# Side-chain swaps in a minibinder against HigA

The site on HigA, an HTH-type transcriptional regulator and antitoxin from Cytophagales, poses a problem of mixed chemistry. Exposed hydrophobic side chains lie among glutamates and basic residues, so a binder must cover greasy surface without stranding charges away from water. The starting design is an 87-residue helical minibinder.

Target sequence: MKWEKTITTEKEYEKSIARLSNIFGADPDSPEGMEAELLVTLIEKYEKEHYPIALPDPIEAIKETMDRKGFKDKDLIPAIGSKTTVSLVLNRKRALTIDMIRNLADLLGLPLEVLIQPYLLDGKQERVNQKGRYA

Starting binder sequence: MSEEERQEILKRAFKFLQGILKKEGYHPGNKLPAFIFKFSRKLPGSLSEKEANEFYFLIDAAEEILKDNPEAQEALRVLRELLENPQ

Backbone model:
Amino acid sequence: MKWEKTITTEKEYEKSIARLSNIFGADPDSPEGMEAELLVTLIEKYEKEHYPIALPDPIEAIKETMDRKGFKDKDLIPAIGSKTTVSLVLNRKRALTIDMIRNLADLLGLPLEVLIQPYLLDGKQERVNQKGRYA
Amino acid sequence: MSEEERQEILKRAFKFLQGILKKEGYHPGNKLPAFIFKFSRKLPGSLSEKEANEFYFLIDAAEEILKDNPEAQEALRVLRELLENPQ
């Protein structure tokens, strides 16, 4: 299998994408289909290391998902606590807590990676919802 | 639509979007081609909620980056349709 190695250069990345494009529809159980699965794994590793991409803002992600599911503010009460607190969180007046993040991930099906991102409260100079250190 | 038609649509979207998203530098949409492939491997309607939400966010990001490209907007609209209507 040519693709057992980690992708480390942009040329290897480009070739991997081109190869994936060529075998895109291969039967998953075929040798080409298995190669495609390996390729996408290697491609994603390279992208994570070399193309850091900001995920959507946690509050916007919550609002978009509510719209898709037909949820209203009241439907977030089990995850957040009270109708007043839901309103404050959605209007960026109050930060998400760790407990709220866990509960919202389960309730809304959102990746924890999205919900733990730092974001601005109303007023815009202070990021909250820390998963690590700020620079 | 037939599964064969769905697979062809996804393959064309993959090739087209990968080629033009790469030119726009670092943005969340750069992950979209890999997600298109992963979506092609799943039965229609079998994405988890977390997977679908991430896919929507990537489509939204690509729509903004490529807002001045009508062909790209059509490709993204078709992807959104397949995700919203998994039949």
């Amino acid at each position: 299998m040519k693709w057992e190695k980690t992708i480390t250069t942009e040329k290897e990345y480009e070739k991997s994408i081109a190869r994936l494009s060529n075998i895109f529809g291969a039967d998953p159980d075929s040798p080409e289909g298995m190669e495609a699965e390996l390729l996408v794994t290697l491609i994603e590793k390279y992208e994570k290391e070399h193309y850091p991409i900001a995920l959507p803002d946690p509050i916007e992600a919550i609002k978009e998902t509510m719209d898709r599911k037909g949820f209203k503010d009241k439907d977030l009460i089990p995850a957040i606590g009270s109708k007043t607190t839901v309103s404050l969180v959605l209007n960026r007046k109050r930060a998400l807590t760790i407990d709220m993040i866990r509960n919202l991930a389960d309730l809304l099906g959102l990746p924890l990676e999205v919900l733990i991102q730092p974001y601005l409260l109303d007023g815009k100079q202070e990021r909250v919802n820390q998963k690590g250190r700020y620079a | 639509m037939s599964e064969e038609e769905r697979q062809e649509i996804l393959k064309r979207a993959f090739k087209f979007l990968q080629g033009i998203l790469k030119k726009e530098g670092y943005h969340p949409g750069n992950k979209l081609p890999a997600f298109i492939f992963k979506f092609s491997r799943k039965l229609p309607g079998s994405l988890s909620e977390k997977e679908a939400n991430e896919f929507y966010f990537l489509i939204d990001a690509a729509e903004e980056i490529l807002k001045d490209n009508p062909e790209a907007q059509e490709a993204l609209r078709v992807l959104r349709e397949l995700l919203e209507n998994p039949q």

Nothing here is measured at the bench: structures and outcomes alike are computed predictions. Each variant is made from the running best and compared with it.

## p.Lys31Gly

The loop swap p.Lys31Gly ranks better than the starting design and becomes the running best. Binder Lys31 rests against target Ile53, whereas glycine makes a backbone hydrogen bond to target Glu47. Nearby contacts shift too, with binder His27 settling against target Tyr13 and Tyr51. Glycine's backbone freedom probably lets the loop fit this surface more closely.

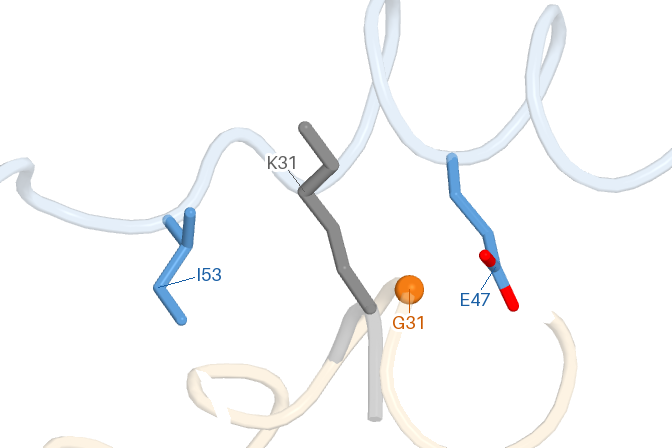
Close-up of p.Lys31Gly, with the old side chain in gray, the new residue in orange, and target Glu47 and Ile53 in blue. These views use one predicted model apiece and draw its polar contacts as dashes; the text goes by what most predictions agree on, which may be fewer bonds.

## p.Phe37His

With p.Phe37His in helix 2, the design ranks worse. The phenylalanine lies among target Leu20, Phe24, Ala36, Glu37 and Val40, and histidine no longer reaches Ala36 or Glu37. A smaller, more polar ring seems a poorer match for this largely hydrophobic patch.

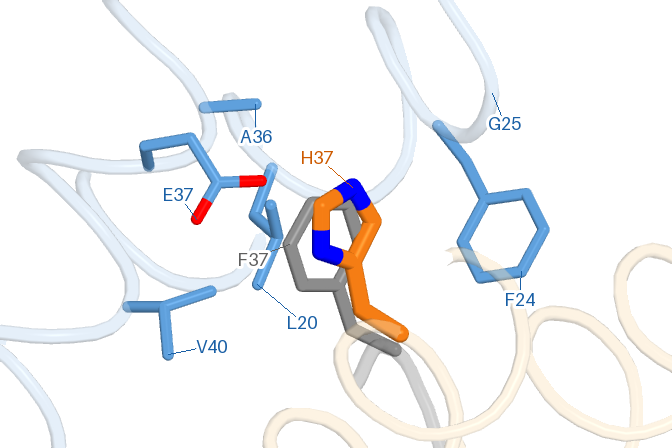
The p.Phe37His swap beside target Leu20, Phe24, Ala36, Glu37 and Val40.

## p.Arg41Glu

The charge reversal p.Arg41Glu is far inferior by the score. From helix 2, the arginine touches target Pro28, hydrogen bonds to the backbone of target Gly33 and forms a salt bridge with target Glu37. The variant cannot be placed reliably on the target, plausibly because glutamate supplies neither polar interaction and brings like charges together.

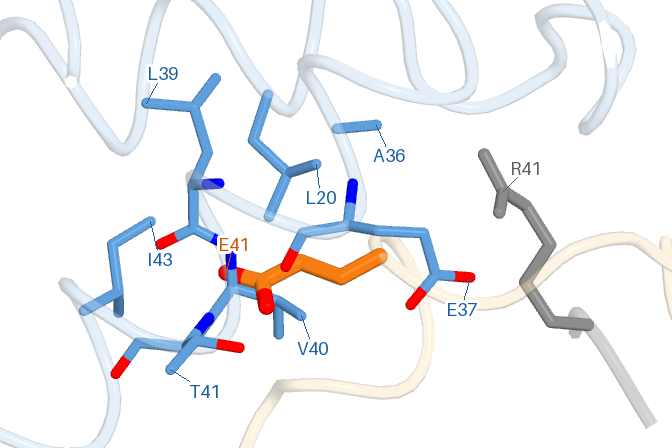
The p.Arg41Glu variant laid onto the earlier pose, with target Ala36, Glu37 and Val40.

## p.Arg41Tyr + p.Glu54Val

Together, p.Arg41Tyr + p.Glu54Val rank far worse, and the predicted pose is uncertain. Tyrosine cannot replace the salt bridge to target Glu37. Binder Glu54, in helix 3, has no consistent target partner, so the lost arginine is the likelier cause, though the pair does not isolate it.

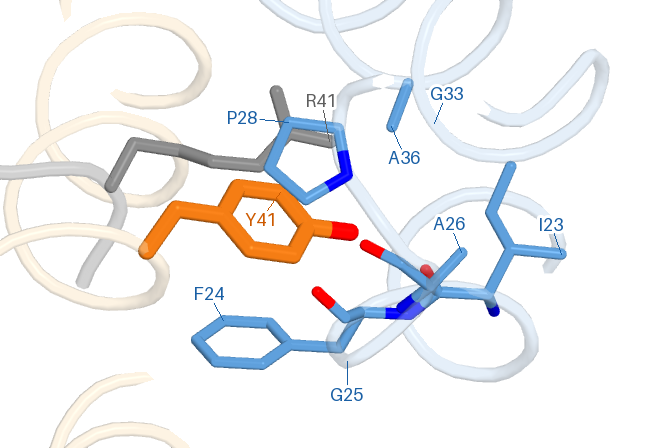
The p.Arg41Tyr swap overlaid on the earlier pose, near target Phe24, Pro28 and Gly33.

## p.Asn30Gly + p.Leu58Ile

The variant p.Asn30Gly + p.Leu58Ile is superior by the score, and both swaps carry forward. In the binder loop, Asn30 only grazes target Glu47, Tyr51 and Ile53, while glycine forms a backbone-to-backbone hydrogen bond with Tyr51. In helix 3, isoleucine touches target Ile53 more lightly than leucine does. Binder Pro33 also gains contact with target Ile17. The new backbone bond is an attractive explanation, but neither swap is tested alone.

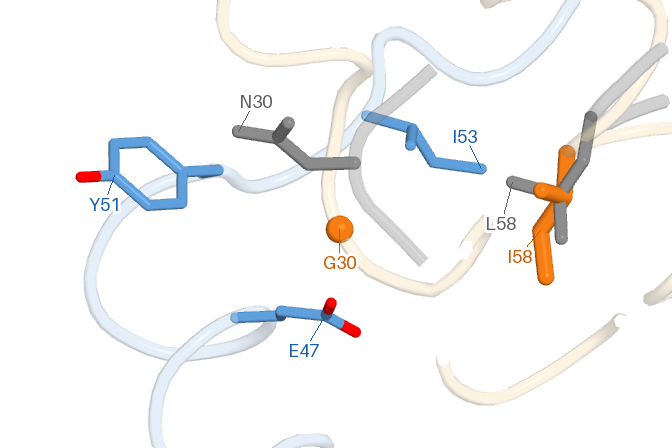
The p.Asn30Gly + p.Leu58Ile swaps with target Glu47, Tyr51 and Ile53.

## p.Arg41Lys + p.Ala61Phe

Combining p.Arg41Lys + p.Ala61Phe gives a variant that ranks far worse and has no dependable pose. Lysine keeps the charge but may not span target Gly33 and Glu37 as arginine's broad guanidinium group does. Phenylalanine in helix 3 may crowd target Ile53, which the alanine already touches. Either swap could be responsible.

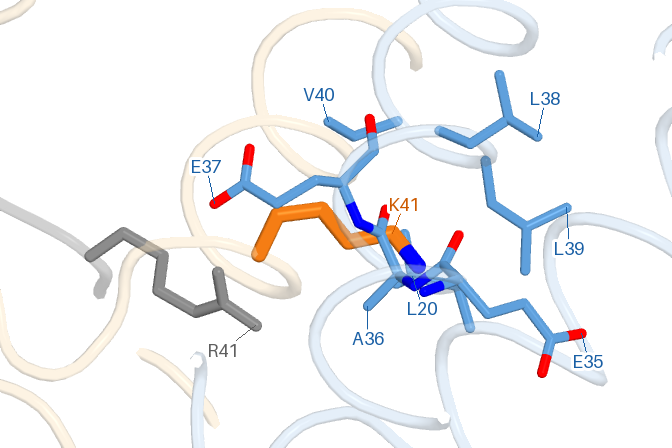
The p.Arg41Lys swap placed on the earlier pose, with target Ala36, Glu37 and Val40.

## p.Ala34Leu

In helix 2, p.Ala34Leu ranks worse. Alanine touches target Glu44, and leucine extends to target Val40 and Ile43 as well. However, binder Phe14 and Pro33 lose target Ile17, and binder Phe57 loses target Val114. The added bulk may prop the surfaces apart elsewhere.

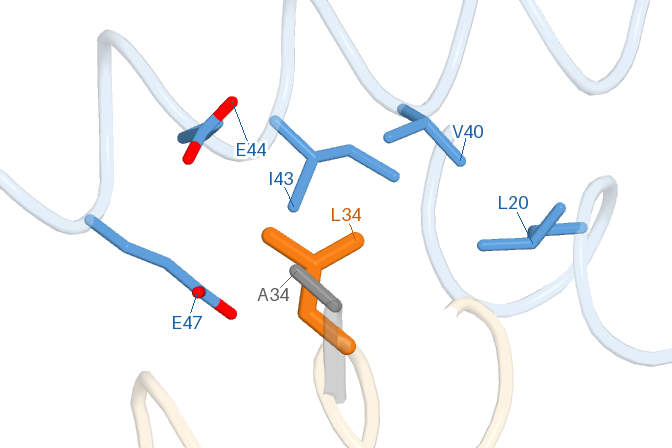
The p.Ala34Leu swap facing target Val40, Ile43 and Glu44.

## p.His27Ile + p.Ile36Asp

By the score, p.His27Ile + p.Ile36Asp is far inferior, and no trustworthy complex emerges. In the running best, the loop's His27 lies against target Tyr51, and Ile36 of helix 2 against target Phe24. Burying aspartate beside an aromatic ring is probably costly, although losing the histidine may also matter.

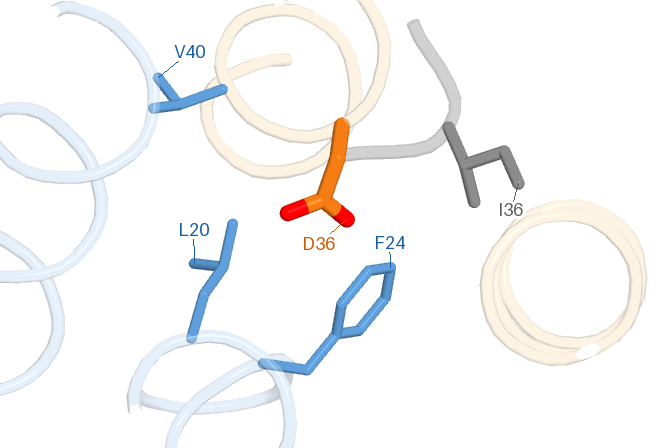
The p.Ile36Asp swap laid onto the earlier pose, beside target Leu20, Phe24 and Val40.

## p.Phe37Val + p.Tyr56Asp

The pair p.Phe37Val + p.Tyr56Asp ranks far worse, leaving the binder's placement unresolved. It removes both the ring that covers target Leu20, Phe24 and Val40 and the helix 3 ring that lies against target Arg68. Aspartate could in principle pair with that arginine, but any such benefit appears insufficient.

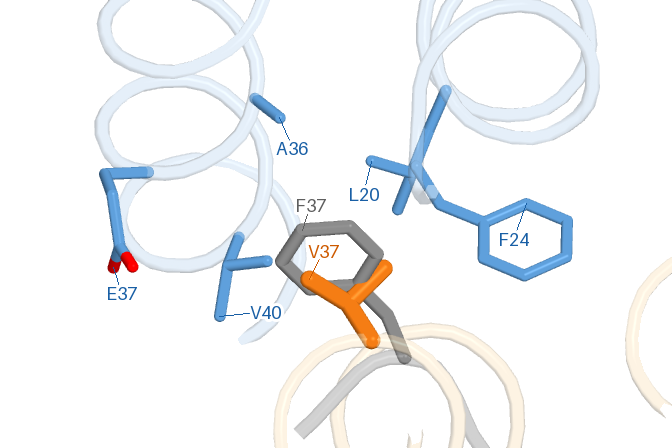
The p.Phe37Val swap among target Leu20, Phe24, Ala36, Glu37 and Val40.

## p.Phe37Tyr

With p.Phe37Tyr the ranking is about level, and the running best keeps phenylalanine. Tyrosine preserves the packing against target Leu20, Phe24, Ala36 and Val40 and hydrogen bonds to target Glu37. Meanwhile binder Arg41 loses its bond to the backbone of target Gly33, so gain and loss may cancel.

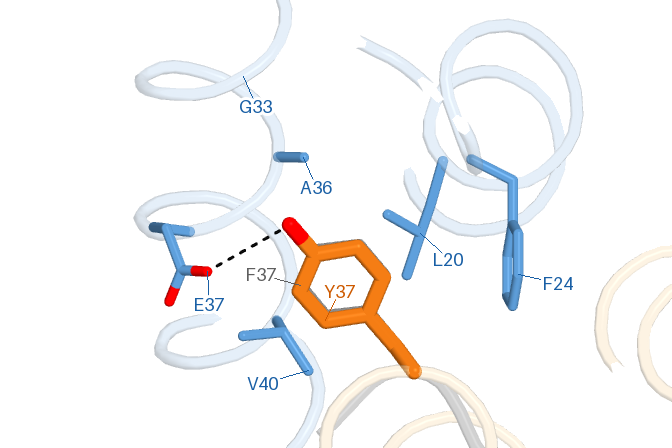
The p.Phe37Tyr swap with target Leu20, Phe24, Gly33, Glu37 and Val40.

## p.Lys15Glu + p.Phe37Leu

A far worse ranking follows from p.Lys15Glu + p.Phe37Leu, with no reliable pose. Binder Lys15, in helix 1, only brushes target Ser21, whereas binder Phe37 is extensively packed. Leucine may be too small to replace the ring, but the charge reversal cannot be ruled out as a cause.

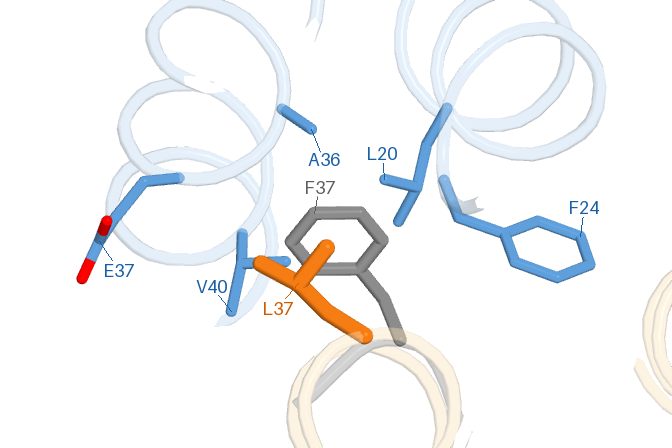
The p.Phe37Leu swap near target Leu20, Phe24, Ala36 and Val40.

## p.Lys11Glu

In helix 1, p.Lys11Glu ranks better and joins the running best. Both side chains lie against target Phe24, so the local contact does not explain the gain. Elsewhere, binder Lys15 gains a hydrogen bond to the backbone of target Ser21, binder His27 gains one to target Tyr13, and binder Arg80 no longer sits close to the like-charged target Arg68. A small resettling of the binder may be responsible.

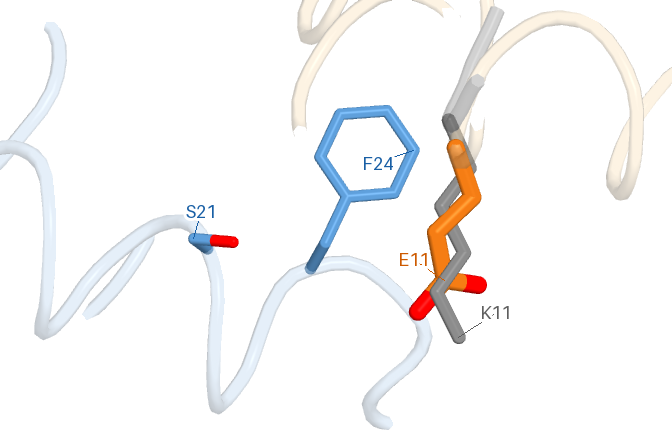
The p.Lys11Glu swap beside target Ser21 and Phe24.

## p.Ala34Leu on the Glu11 background

Repeated on the updated binder, p.Ala34Leu is far inferior by the score. Leucine again adds target Val40 and Ile43 to the Glu44 contact, and binder Phe14 again loses target Ile17. Binder Lys15 also gives up its hydrogen bonding to target Ser21, which supports the idea that bulk here displaces helix 1.

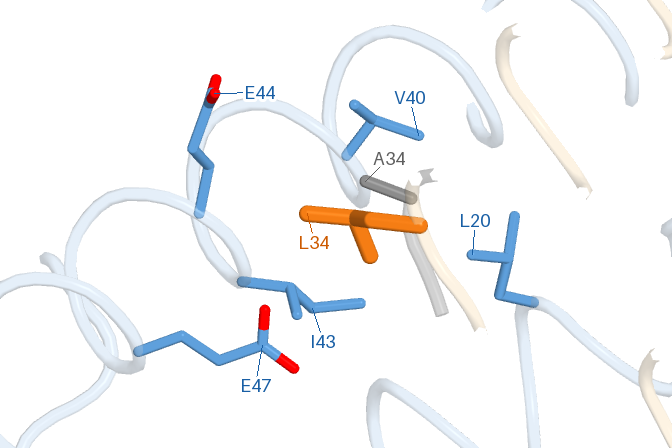
The p.Ala34Leu swap with target Leu20, Val40, Ile43, Glu44 and Glu47.

## p.Gly31Lys

The reversion p.Gly31Lys ranks worse. The backbone hydrogen bond to target Glu47 disappears, and lysine merely skims target Glu44, Glu47 and Lys48. Backbone fit appears to count for more here than a positive charge near the glutamates.

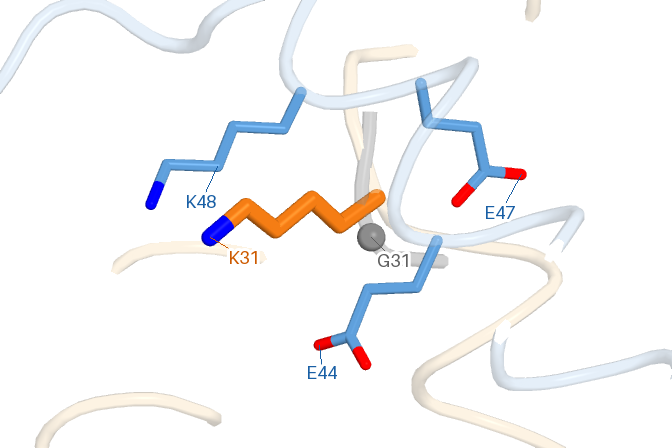
The p.Gly31Lys swap near target Glu44, Glu47 and Lys48.

## p.His27Pro + p.Phe37Tyr

The variant carrying p.His27Pro + p.Phe37Tyr ranks far worse. Binder His27 hydrogen bonds to target Tyr13 and nestles against target Glu47 and Tyr51, while proline holds no lasting contact. The tyrosine makes the same contacts as in its neutral single swap. That points to proline, though the earlier comparison predates binder Glu11.

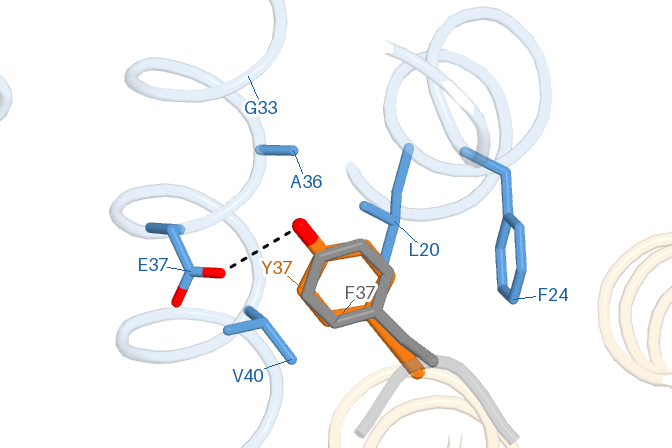
The p.Phe37Tyr swap of this pair, with target Leu20, Phe24, Ala36, Glu37 and Val40.

## p.Phe37Val

On its own, p.Phe37Val is far inferior by the score. Like histidine, valine keeps target Leu20, Phe24 and Val40 but loses Ala36 and Glu37. Hydrogen bonds from binder Lys15 and His27 also vanish. Hydrophobicity alone seems inadequate without the reach of a large ring.

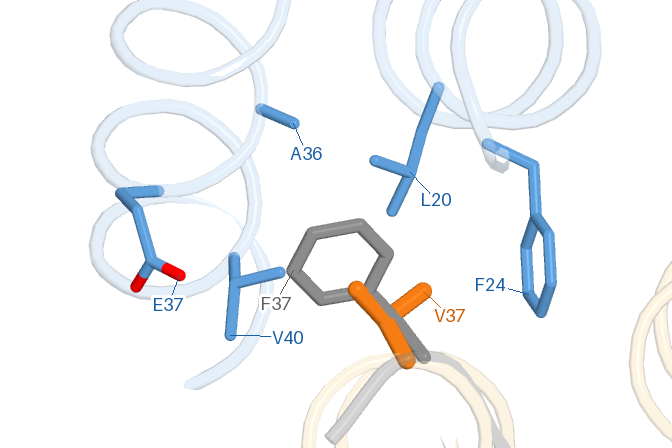
The single p.Phe37Val swap among target Leu20, Phe24, Ala36, Glu37 and Val40.

## p.Leu21Met

The helix 1 swap p.Leu21Met leaves the ranking essentially unchanged and is not kept. Leucine and methionine both lean on target Ile17, suggesting that either nonpolar chain serves.

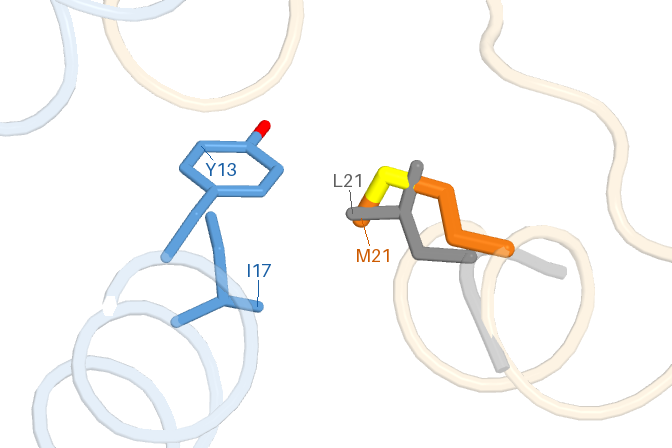
The p.Leu21Met swap beside target Tyr13 and Ile17.

## The resulting design

The overall best is p.Lys11Glu + p.Asn30Gly + p.Lys31Gly + p.Leu58Ile. It ranks far better than the start, and its interface is predicted with confidence.

Final binder sequence: MSEEERQEILERAFKFLQGILKKEGYHPGGGLPAFIFKFSRKLPGSLSEKEANEFYFIIDAAEEILKDNPEAQEALRVLRELLENPQ

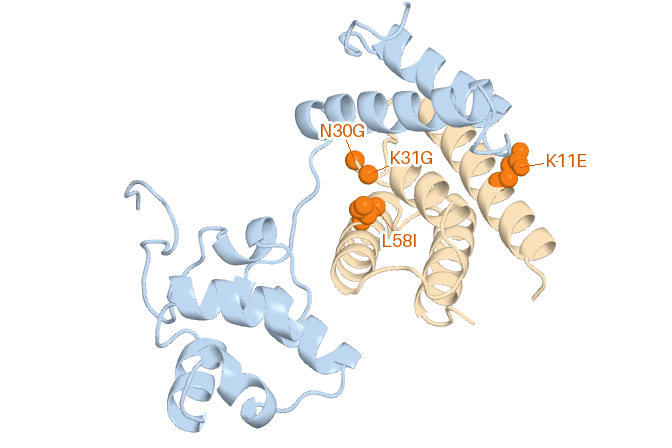
The whole final complex, with the target in pale blue, the binder in pale orange and side chains that differ from the start as orange spheres.

## What HigA wants from a binder

The predictions favor a large aromatic residue, phenylalanine or tyrosine, at binder position 37, over target Leu20, Phe24, Ala36 and Val40. Binder Leu10, Phe14 and Ile36 add nonpolar cover around target Phe24. Beside this patch, arginine is favored at binder position 41 to pair with target Glu37, and a small alanine at position 34. In helix 1, glutamate is preferred to lysine at 11, and leucine or methionine suits 21.

In the binder loop, the favored arrangement has glycines at 30 and 31, bonding through their backbones to target Tyr51 and Glu47, with histidine at 27 against target Tyr13. Helix 3 extends the modelled interface, with binder Asn53 and Tyr56 meeting target Arg68 and binder Phe57 covering target Leu110 and Val114, though none is tested alone.

The predictions argue against valine or histidine at binder position 37, an acid at 41, leucine at 34 and lysine at 31. Proline at 27, aspartate at 36 or 56, leucine at 37, and lysine or tyrosine at 41 are suspect, but appear only in paired swaps. Overall, the predictions favor close backbone fit around an intact aromatic contact over added side-chain bulk.